Engineer: The target is a SecDF P1 head subdomain domain-containing protein from Pseudomonadaceae, possibly just one domain of it: MRALLAALALTLLAGCAREAHLPSAVHQLGIHPARTASAEGLQVMRDRHSGVRLWVAPQAALTEVDVQQAEMAFTPAGEPAVVLTLNDAGRATLAELTRRHLGQPLAFVVDGELRLAPIVEEPVLDGRVALTGFDSLQEAQALVRDWSH

The starting design is a 75-residue minibinder: DKKLKLFKKFLKKIKKLKKKVKNPKFYRAAFLYFLSYFEENPDEEEEDIDFDIEPYEDQQGNPSFFKLRFRLKSR

A model of the two together, with the target as the first chain:
């Protein structure tokens, strides 16, 4: 009896270790309204490459759950990029977000780090955005794997 | 042998693109990504897989990126 229970307990512990590898390791994306100057309710973030401060809304307007597809891409110069296609709800949200934030940055935060913050020059209506500024091909590939269906 | 087959397949796919993209760094990066797919998927055969390179255009119609995609061939 006790030897059987001990064997089952060991199996459950091994199962718990396998569950620690579940999709909780999926990379996280947040698209946040932001500004280049301090404003009420915003928190500071720094661009990892330039060190420039950006004042970012703490609530993401869009997250990785809004991503329908991620695809590997390259610039003509061979720089890696990830092209995101949002689902229908995310596309509608992005269109409204970009319309409301014309002339202001949108902060793209990946795993808690500010990746890029393009200025919205026109509304984005097609639900497609590109992430750039990767340090390696492998970094971009990891996001494509995690966010592809 | 297998890398040669993959290289020839890649060359066929970029044939039309060579008029649009001149930078050799692009083709090297794209080929390395193409090879990495088959390294990560060793059971897949190149003849069963479509590989496409498509422009991703900005909203003004200017391509800023080229998307690379693998698909199972339709039958």
């Amino acid at each position: 009896m006790r030897a059987l229970l001990a064997a089952l307990a060991l199996t459950l512990l091994a199962g718990c270790a396998r569950e620690a590898h579940l999709p909780s390791a999926v990379h996280q994306l947040g698209i946040h309204p932001a500004r280049t100057a301090s404003a009420e309710g915003l928190q500071v973030m720094r661009d990892r490459h330039s060190g420039v401060r950006l004042w970012v809304a703490p609530q993401a307007a869009l997250t990785e759950v809004d991503v329908q597809q991620a695809e590997m891409a390259f610039t003509p110069a061979g720089e890696p990029a990830v092209v995101l296609t949002l689902n229908d709800a995310g596309r509608a949200t992005l269109a409204e977000l970009t319309r409301r934030h014309l002339g202001q940055p949108l902060a793209f935060v990946v795993d808690g780090e500010l990746r890029l913050a393009p200025i919205v020059e026109e509304p984005v209506l097609d639900g497609r955005v590109a992430l750039t500024g990767f340090d390696s091909l492998q970094e971009a590939q990891a996001l494509v794997r995690d966010w592809s269906h | 042998d297998k890398k040669l087959k993959l290289f020839k397949k890649f060359l066929k796919k970029i044939k039309k693109l060579k008029k649009k993209v001149k930078n050799p760094k692009f083709y090297r990066a794209a080929f390395l990504y193409f090879l990495s797919y088959f390294e990560e998927n060793p059971d897949e055969e190149e003849e069963d897989i479509d590989f496409d390179i498509e422009p991703y255009e900005d909203q003004q119609g200017n391509p800023s990126f080229f998307k690379l995609r693998f698909r199972l061939k339709s039958r």

Where do they meet?

Analyst: Every structure and effect here comes from a model's prediction and appraisal of the interface, not from measurement. The binder's second strand pairs with a target strand, through backbone hydrogen bonds from binder F66 and L68 to target F74 and M72. Binder F65 and K67 lie across the neighboring sheet surface. On the binder's second helix, F26, A29 and Y33 gather around target F74, while S36 and E40 reach Q141 and R145 on a target helix.

Engineer: Call the best design so far the reference, beginning with this one. What does K67I do?

Analyst: It is predicted to bind better and becomes the reference. The lysine lies against target E71 and V83, forming a salt bridge with E71. Isoleucine keeps both neighbors but gives up the bridge, which suggests that a nonpolar, strand-friendly side chain is worth more here than the charge.

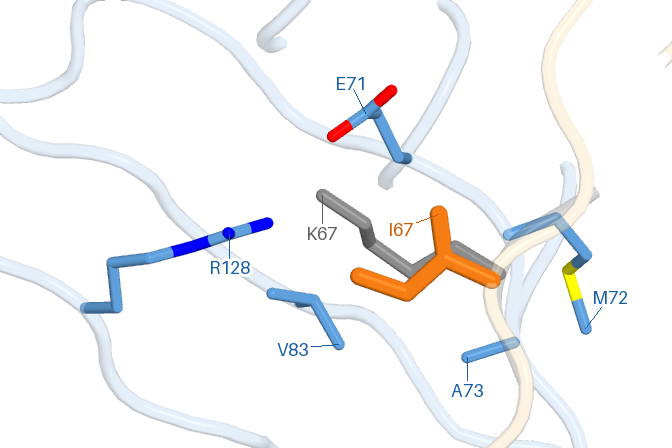
K67I, with the old side chain in gray, the new one in orange and target E71, M72, A73, V83 and R128 in blue. Throughout, dashed lines are the polar contacts of just the one model drawn; the description keeps to bonds found in a majority of the models.

Engineer: How about D48L, F65I and L68F together?

Analyst: Predicted affinity is about the same, so the reference stays. At binder position 65, isoleucine keeps target T75 but trades A81, A130 and T132 for F74 and V83. Binder F68 preserves the leucine's backbone bond to target M72 and its contact with F74. Loop position 48 is off the interface either way.

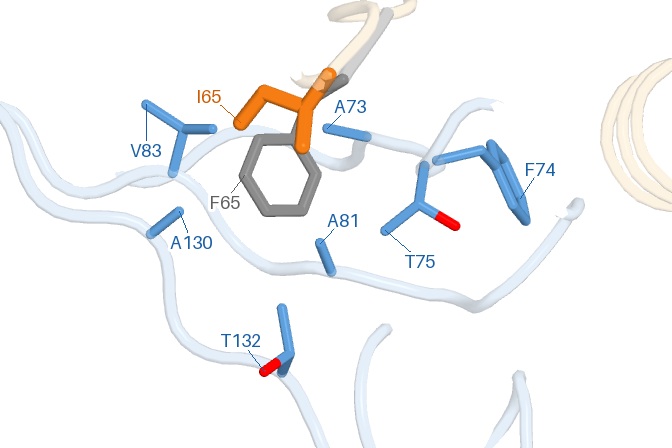
F65I among target residues including F74, T75, A81, V83, A130 and T132.

Engineer: And L32E, in the second helix?

Analyst: The calculation has no real preference, and the change is dropped. Unlike the leucine, the glutamate reaches target L137, and binder E54 gains a salt bridge to target R128. These added contacts bring no evident benefit.

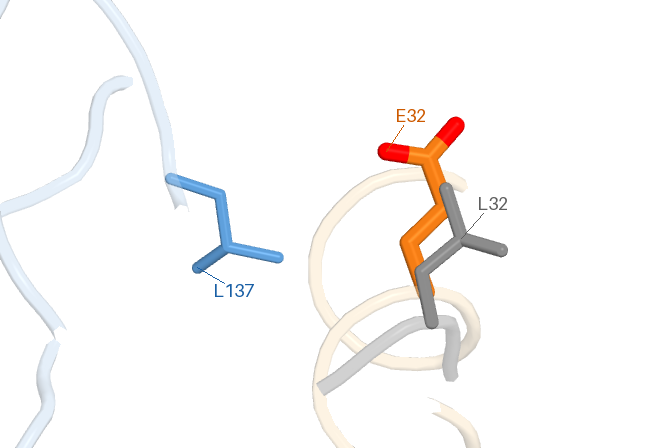
L32E beside target L137.

Engineer: What happens with V21N, Y56L and Q59K?

Analyst: Predicted affinity rises, and all three join K67I in the reference. Binder N21 rests against target P76 as the valine did, and its amide adds a hydrogen bond to that residue's backbone. Position 56 moves from target R128 to V83, a natural nonpolar partner for leucine. Binder K59 replaces a hydrogen bond to target E122 with a salt bridge. Elsewhere, binder E54 pairs with target R128 and binder F26 leaves target P76. No single change can take the credit.

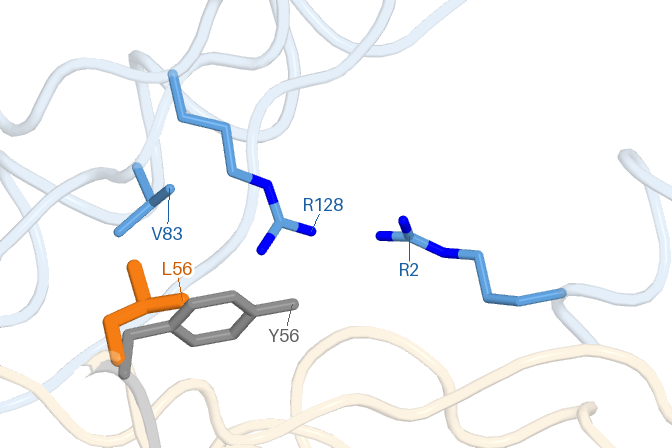
Y56L with target R2, V83 and R128.

Engineer: What does K20Y do to that reference?

Analyst: The predicted effect is neutral, so the lysine stays. Neither side chain at this first-helix position makes lasting contact with the target, leaving the ring without a partner there.

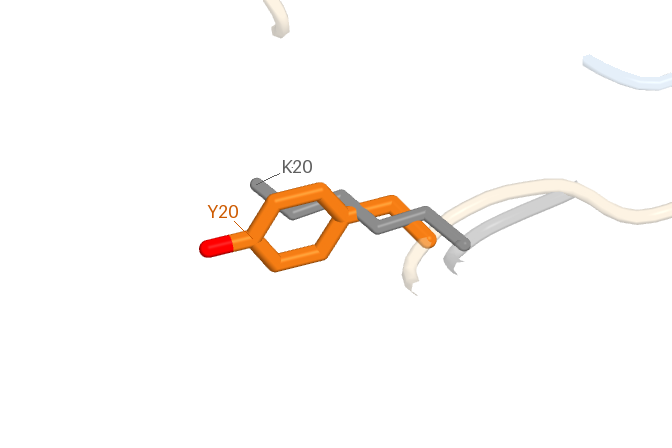
K20Y, with no target residue near enough to draw.

Engineer: How does the mutant with L4F, E57F and L68F fare?

Analyst: It is about as likely to bind, by the model, and is not kept. Binder positions 4 and 57 stay out of the interface. Position 68 again holds its backbone bond to target M72 and lies against F74, so leucine and phenylalanine appear to do the same job.

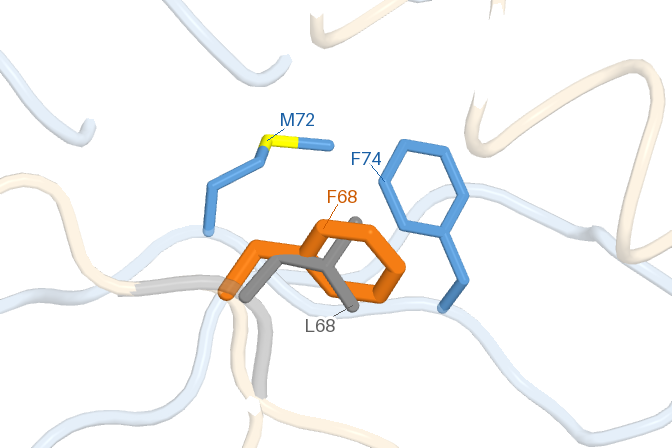
L68F with target M72 and F74.

Engineer: And K73I?

Analyst: Predicted affinity holds level, and the reference stands. This binder loop position engages the target with neither lysine nor isoleucine, which may be why removing its charge matters little.

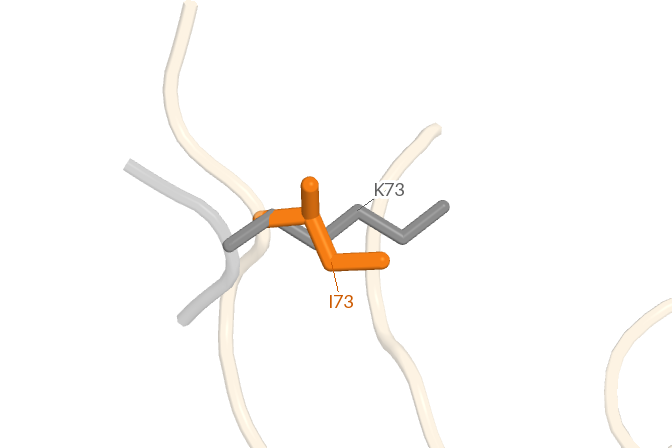
K73I, with no target residue within drawing range.

Engineer: What about L72W, on the binder's second strand?

Analyst: It is neither favored nor disfavored, so it is left out. Although this strand pairs with the target, binder position 72 forms no persistent contact, even with the much larger tryptophan.

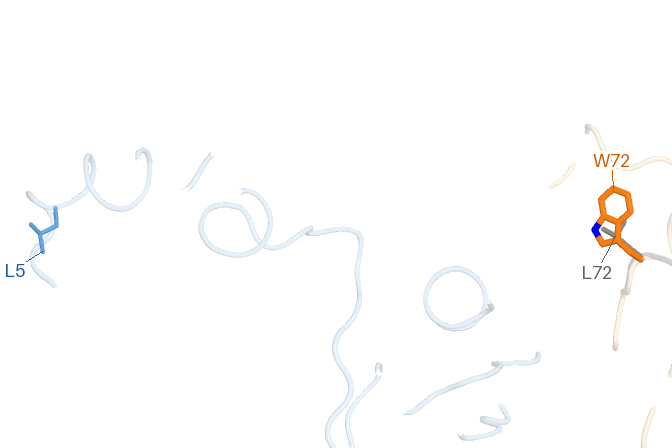
L72W with target L5.

Engineer: What if position 67 changes again, as I67V?

Analyst: The mutant is predicted to bind about equally well, and isoleucine stays. Valine meets the same target residues, E71 and V83. Both side chains are nonpolar and beta-branched, so that character seems to matter more than the extra carbon.

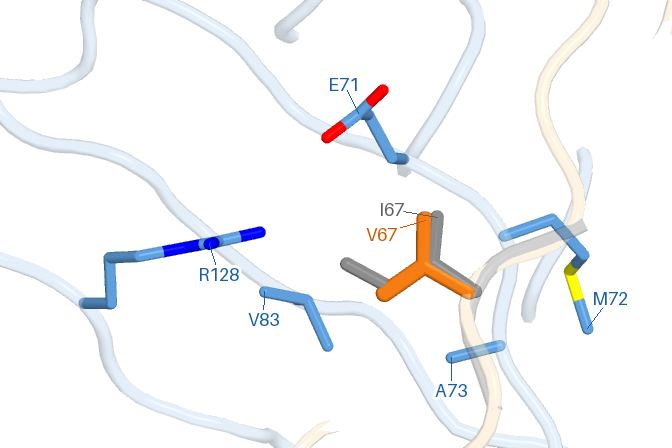
I67V with target E71, M72, A73, V83 and R128.

Engineer: What comes of A29G, E57F and L68F?

Analyst: Predicted affinity falls sharply, and the mutant is discarded. The methyl group of binder A29 sits against target F74 and G78, whereas glycine only grazes F74. Position 57 still has no partner, and position 68 keeps its contacts. Since E57F and L68F were tolerated alongside L4F, suspicion falls on A29G. Glycine probably leaves a gap and may also loosen the helix.

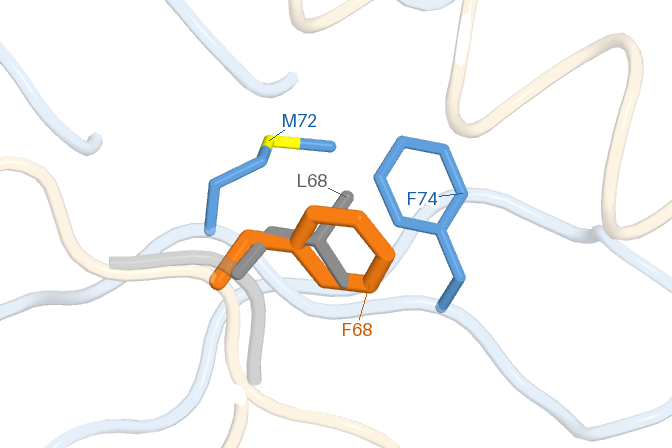
L68F with target M72 and F74, the old binder overlaid on the new pose.

Engineer: And P63K?

Analyst: It is less likely to bind, by the model, so the proline remains. Binder P63 brushes target P76, while the lysine finds no stable partner. So faint a contact hardly explains the result. Proline's rigidity may help shape the loop leading into the pairing strand.

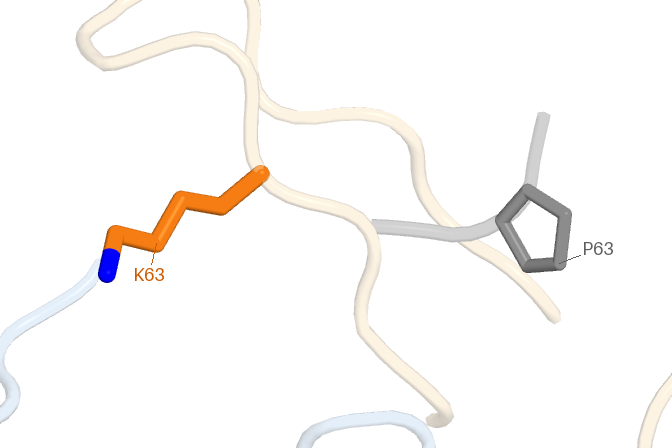
P63K, the old binder overlaid on the new pose, with no target residue close enough to show.

Engineer: How do N23D, A29I and S36A fare together?

Analyst: They are strongly disfavored by the calculation, and none is kept. Binder I29 still touches target F74 and G78, but binder F26 loses both. Position 36 exchanges its hydrogen bond to target Q141 for a faint contact with L137, and position 23 loses its light touch on target P76 and A77. The bridge from binder E40 to target R145 also goes. A bulkier residue 29 may displace the helix, though the other changes could contribute.

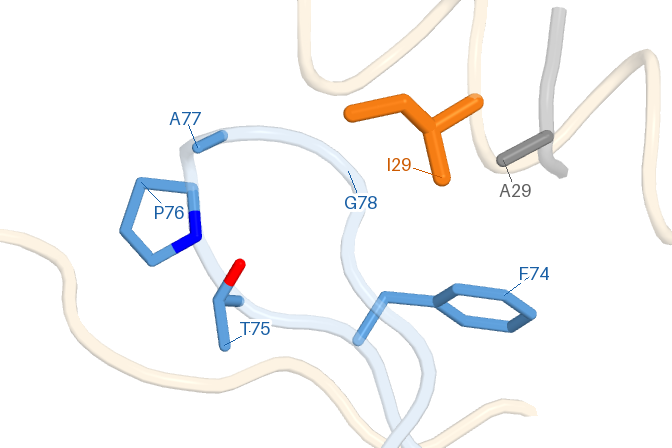
A29I with target F74, T75, P76, A77 and G78.

Engineer: What about A29L, D43N and K59R?

Analyst: This mutant is predicted to bind far worse, so the reference holds. Binder L29 retains target F74 and G78, binder R59 retains the bridge to target E122, and position 43 remains off the interface. The contacts alone don't explain the drop. Still, every mutant replacing A29 fares badly, which suggests a space sized for alanine, although that position never changes alone.

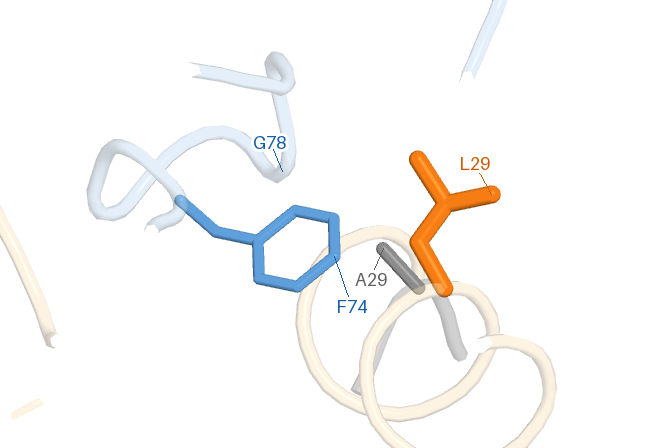
A29L with target F74 and G78.

Engineer: And K18R, E40Q and R71K?

Analyst: Predicted affinity hardly moves, and they are set aside. At binder position 40, glutamine turns the salt bridge with target R145 into a hydrogen bond, keeping a polar link without the charge. Binder positions 18 and 71 have no regular target partner before or after.

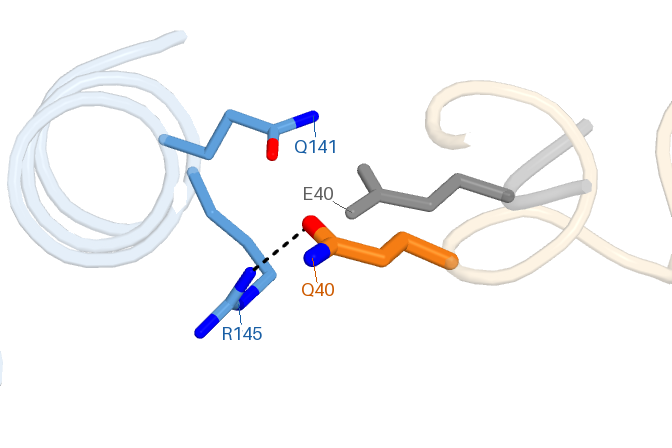
E40Q with target Q141 and R145.

Engineer: What does D43Q do?

Analyst: The calculation rates it about level with the reference, which is retained. Neither residue at this loop position settles against the target. Binder E40 picks up a contact with target Q141, to no apparent advantage.

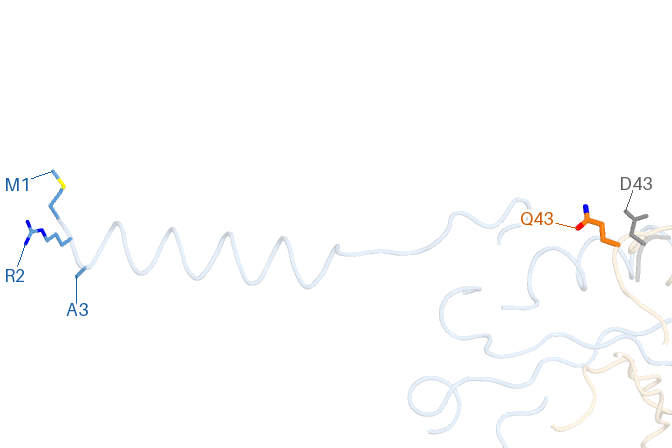
D43Q with target M1, R2 and A3.

Engineer: How about E40N on its own?

Analyst: The predicted effect is negligible, and glutamate stays. The shorter, neutral asparagine loses the bridge to target R145 and only skims Q141. That bridge therefore looks dispensable, perhaps because water competes well for both charges.

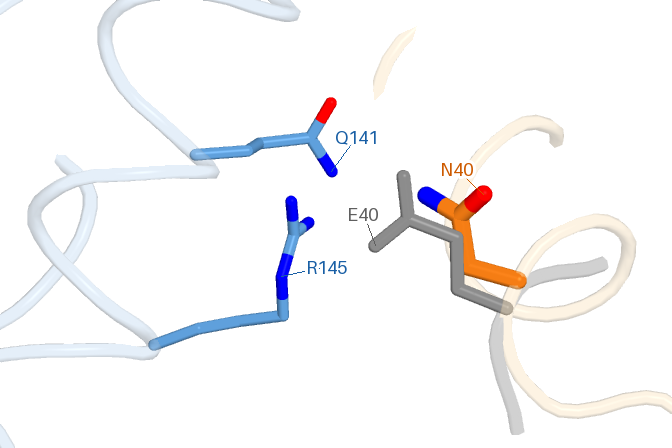
E40N with target Q141 and R145.

Engineer: What happens with K59E, Q60N and S64E?

Analyst: Modelled binding is much the same, so none is adopted. Binder E59 puts a like charge beside target E122, where the lysine made a salt bridge. Binder E64 adds target F74 to the serine's glancing contacts with T75 and P76, and position 60 stays clear. Unless the changes offset one another, the charge at 59 seems to count for little.

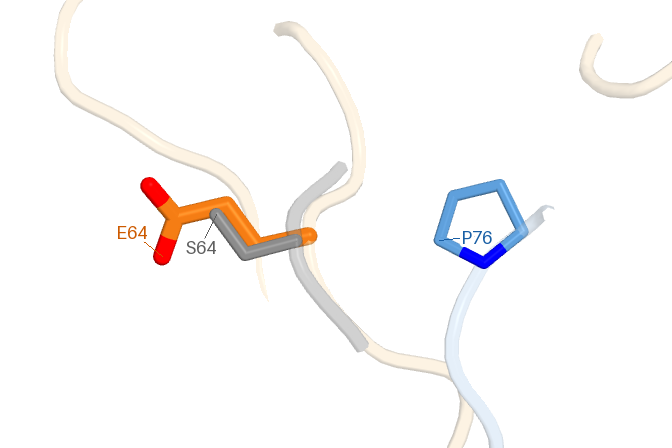
S64E beside target P76.

Engineer: And F65W?

Analyst: The predicted effect is negative, and phenylalanine is kept. Tryptophan covers the same target residues, T75, A81, A130 and T132, and adds A73, but binder L56 loses target V83. The larger ring may disturb neighboring packing, which would fit with the smaller isoleucine being tolerated in an earlier combination.

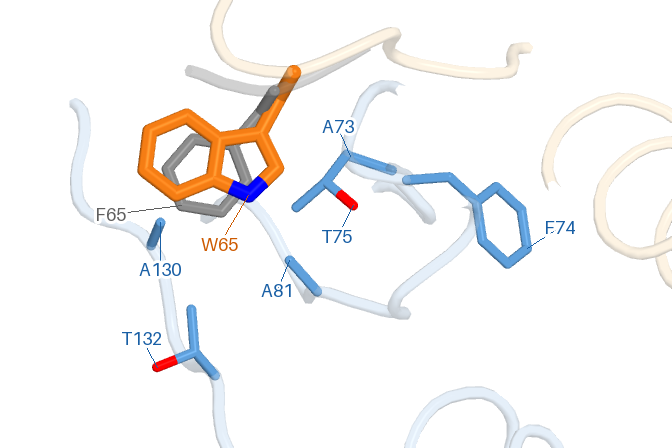
F65W with target A73, F74, T75, A81, A130 and T132.

Engineer: Which design comes out best overall?

Analyst: The one carrying V21N, Y56L, Q59K and K67I, which is predicted to bind far better than the start and has a confidently modelled interface: DKKLKLFKKFLKKIKKLKKKNKNPKFYRAAFLYFLSYFEENPDEEEEDIDFDIEPLEDKQGNPSFFILRFRLKSR

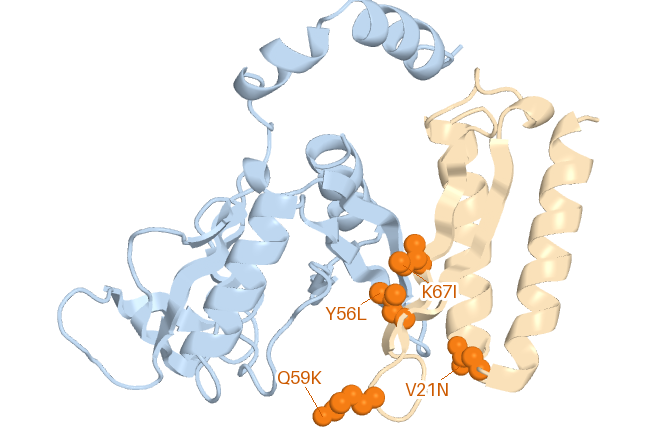
The whole final complex, with the target in pale blue, the binder in pale orange and side chains that differ from the start as orange spheres.

Engineer: So what does this target want from a binder?

Analyst: The predictions favor a paired strand with nonpolar side chains around it. Binder F66 and L68 supply the backbone bonds to target F74 and M72, and phenylalanine also appears acceptable at 68. Over target V83, binder position 67 does best with isoleucine or valine, with L56 alongside. Binder F65 covers the patch around target A81 and A130. From the helix, binder F26 and Y33 bring aromatic rings to target F74, with a small A29 between them, while S36 hydrogen-bonds to target Q141.

Binder N21, L56 and K59 are favored as a group, with N21 offering a hydrogen bond to the backbone of target P76. The salt bridges from binder positions 40 and 59 look optional, and hydrophobic residues added away from the interface bring no predicted gain. The calculations argue against tryptophan at 65, against lysine in place of P63 and, on the evidence of combined changes, most strongly against anything smaller or bulkier than alanine at 29.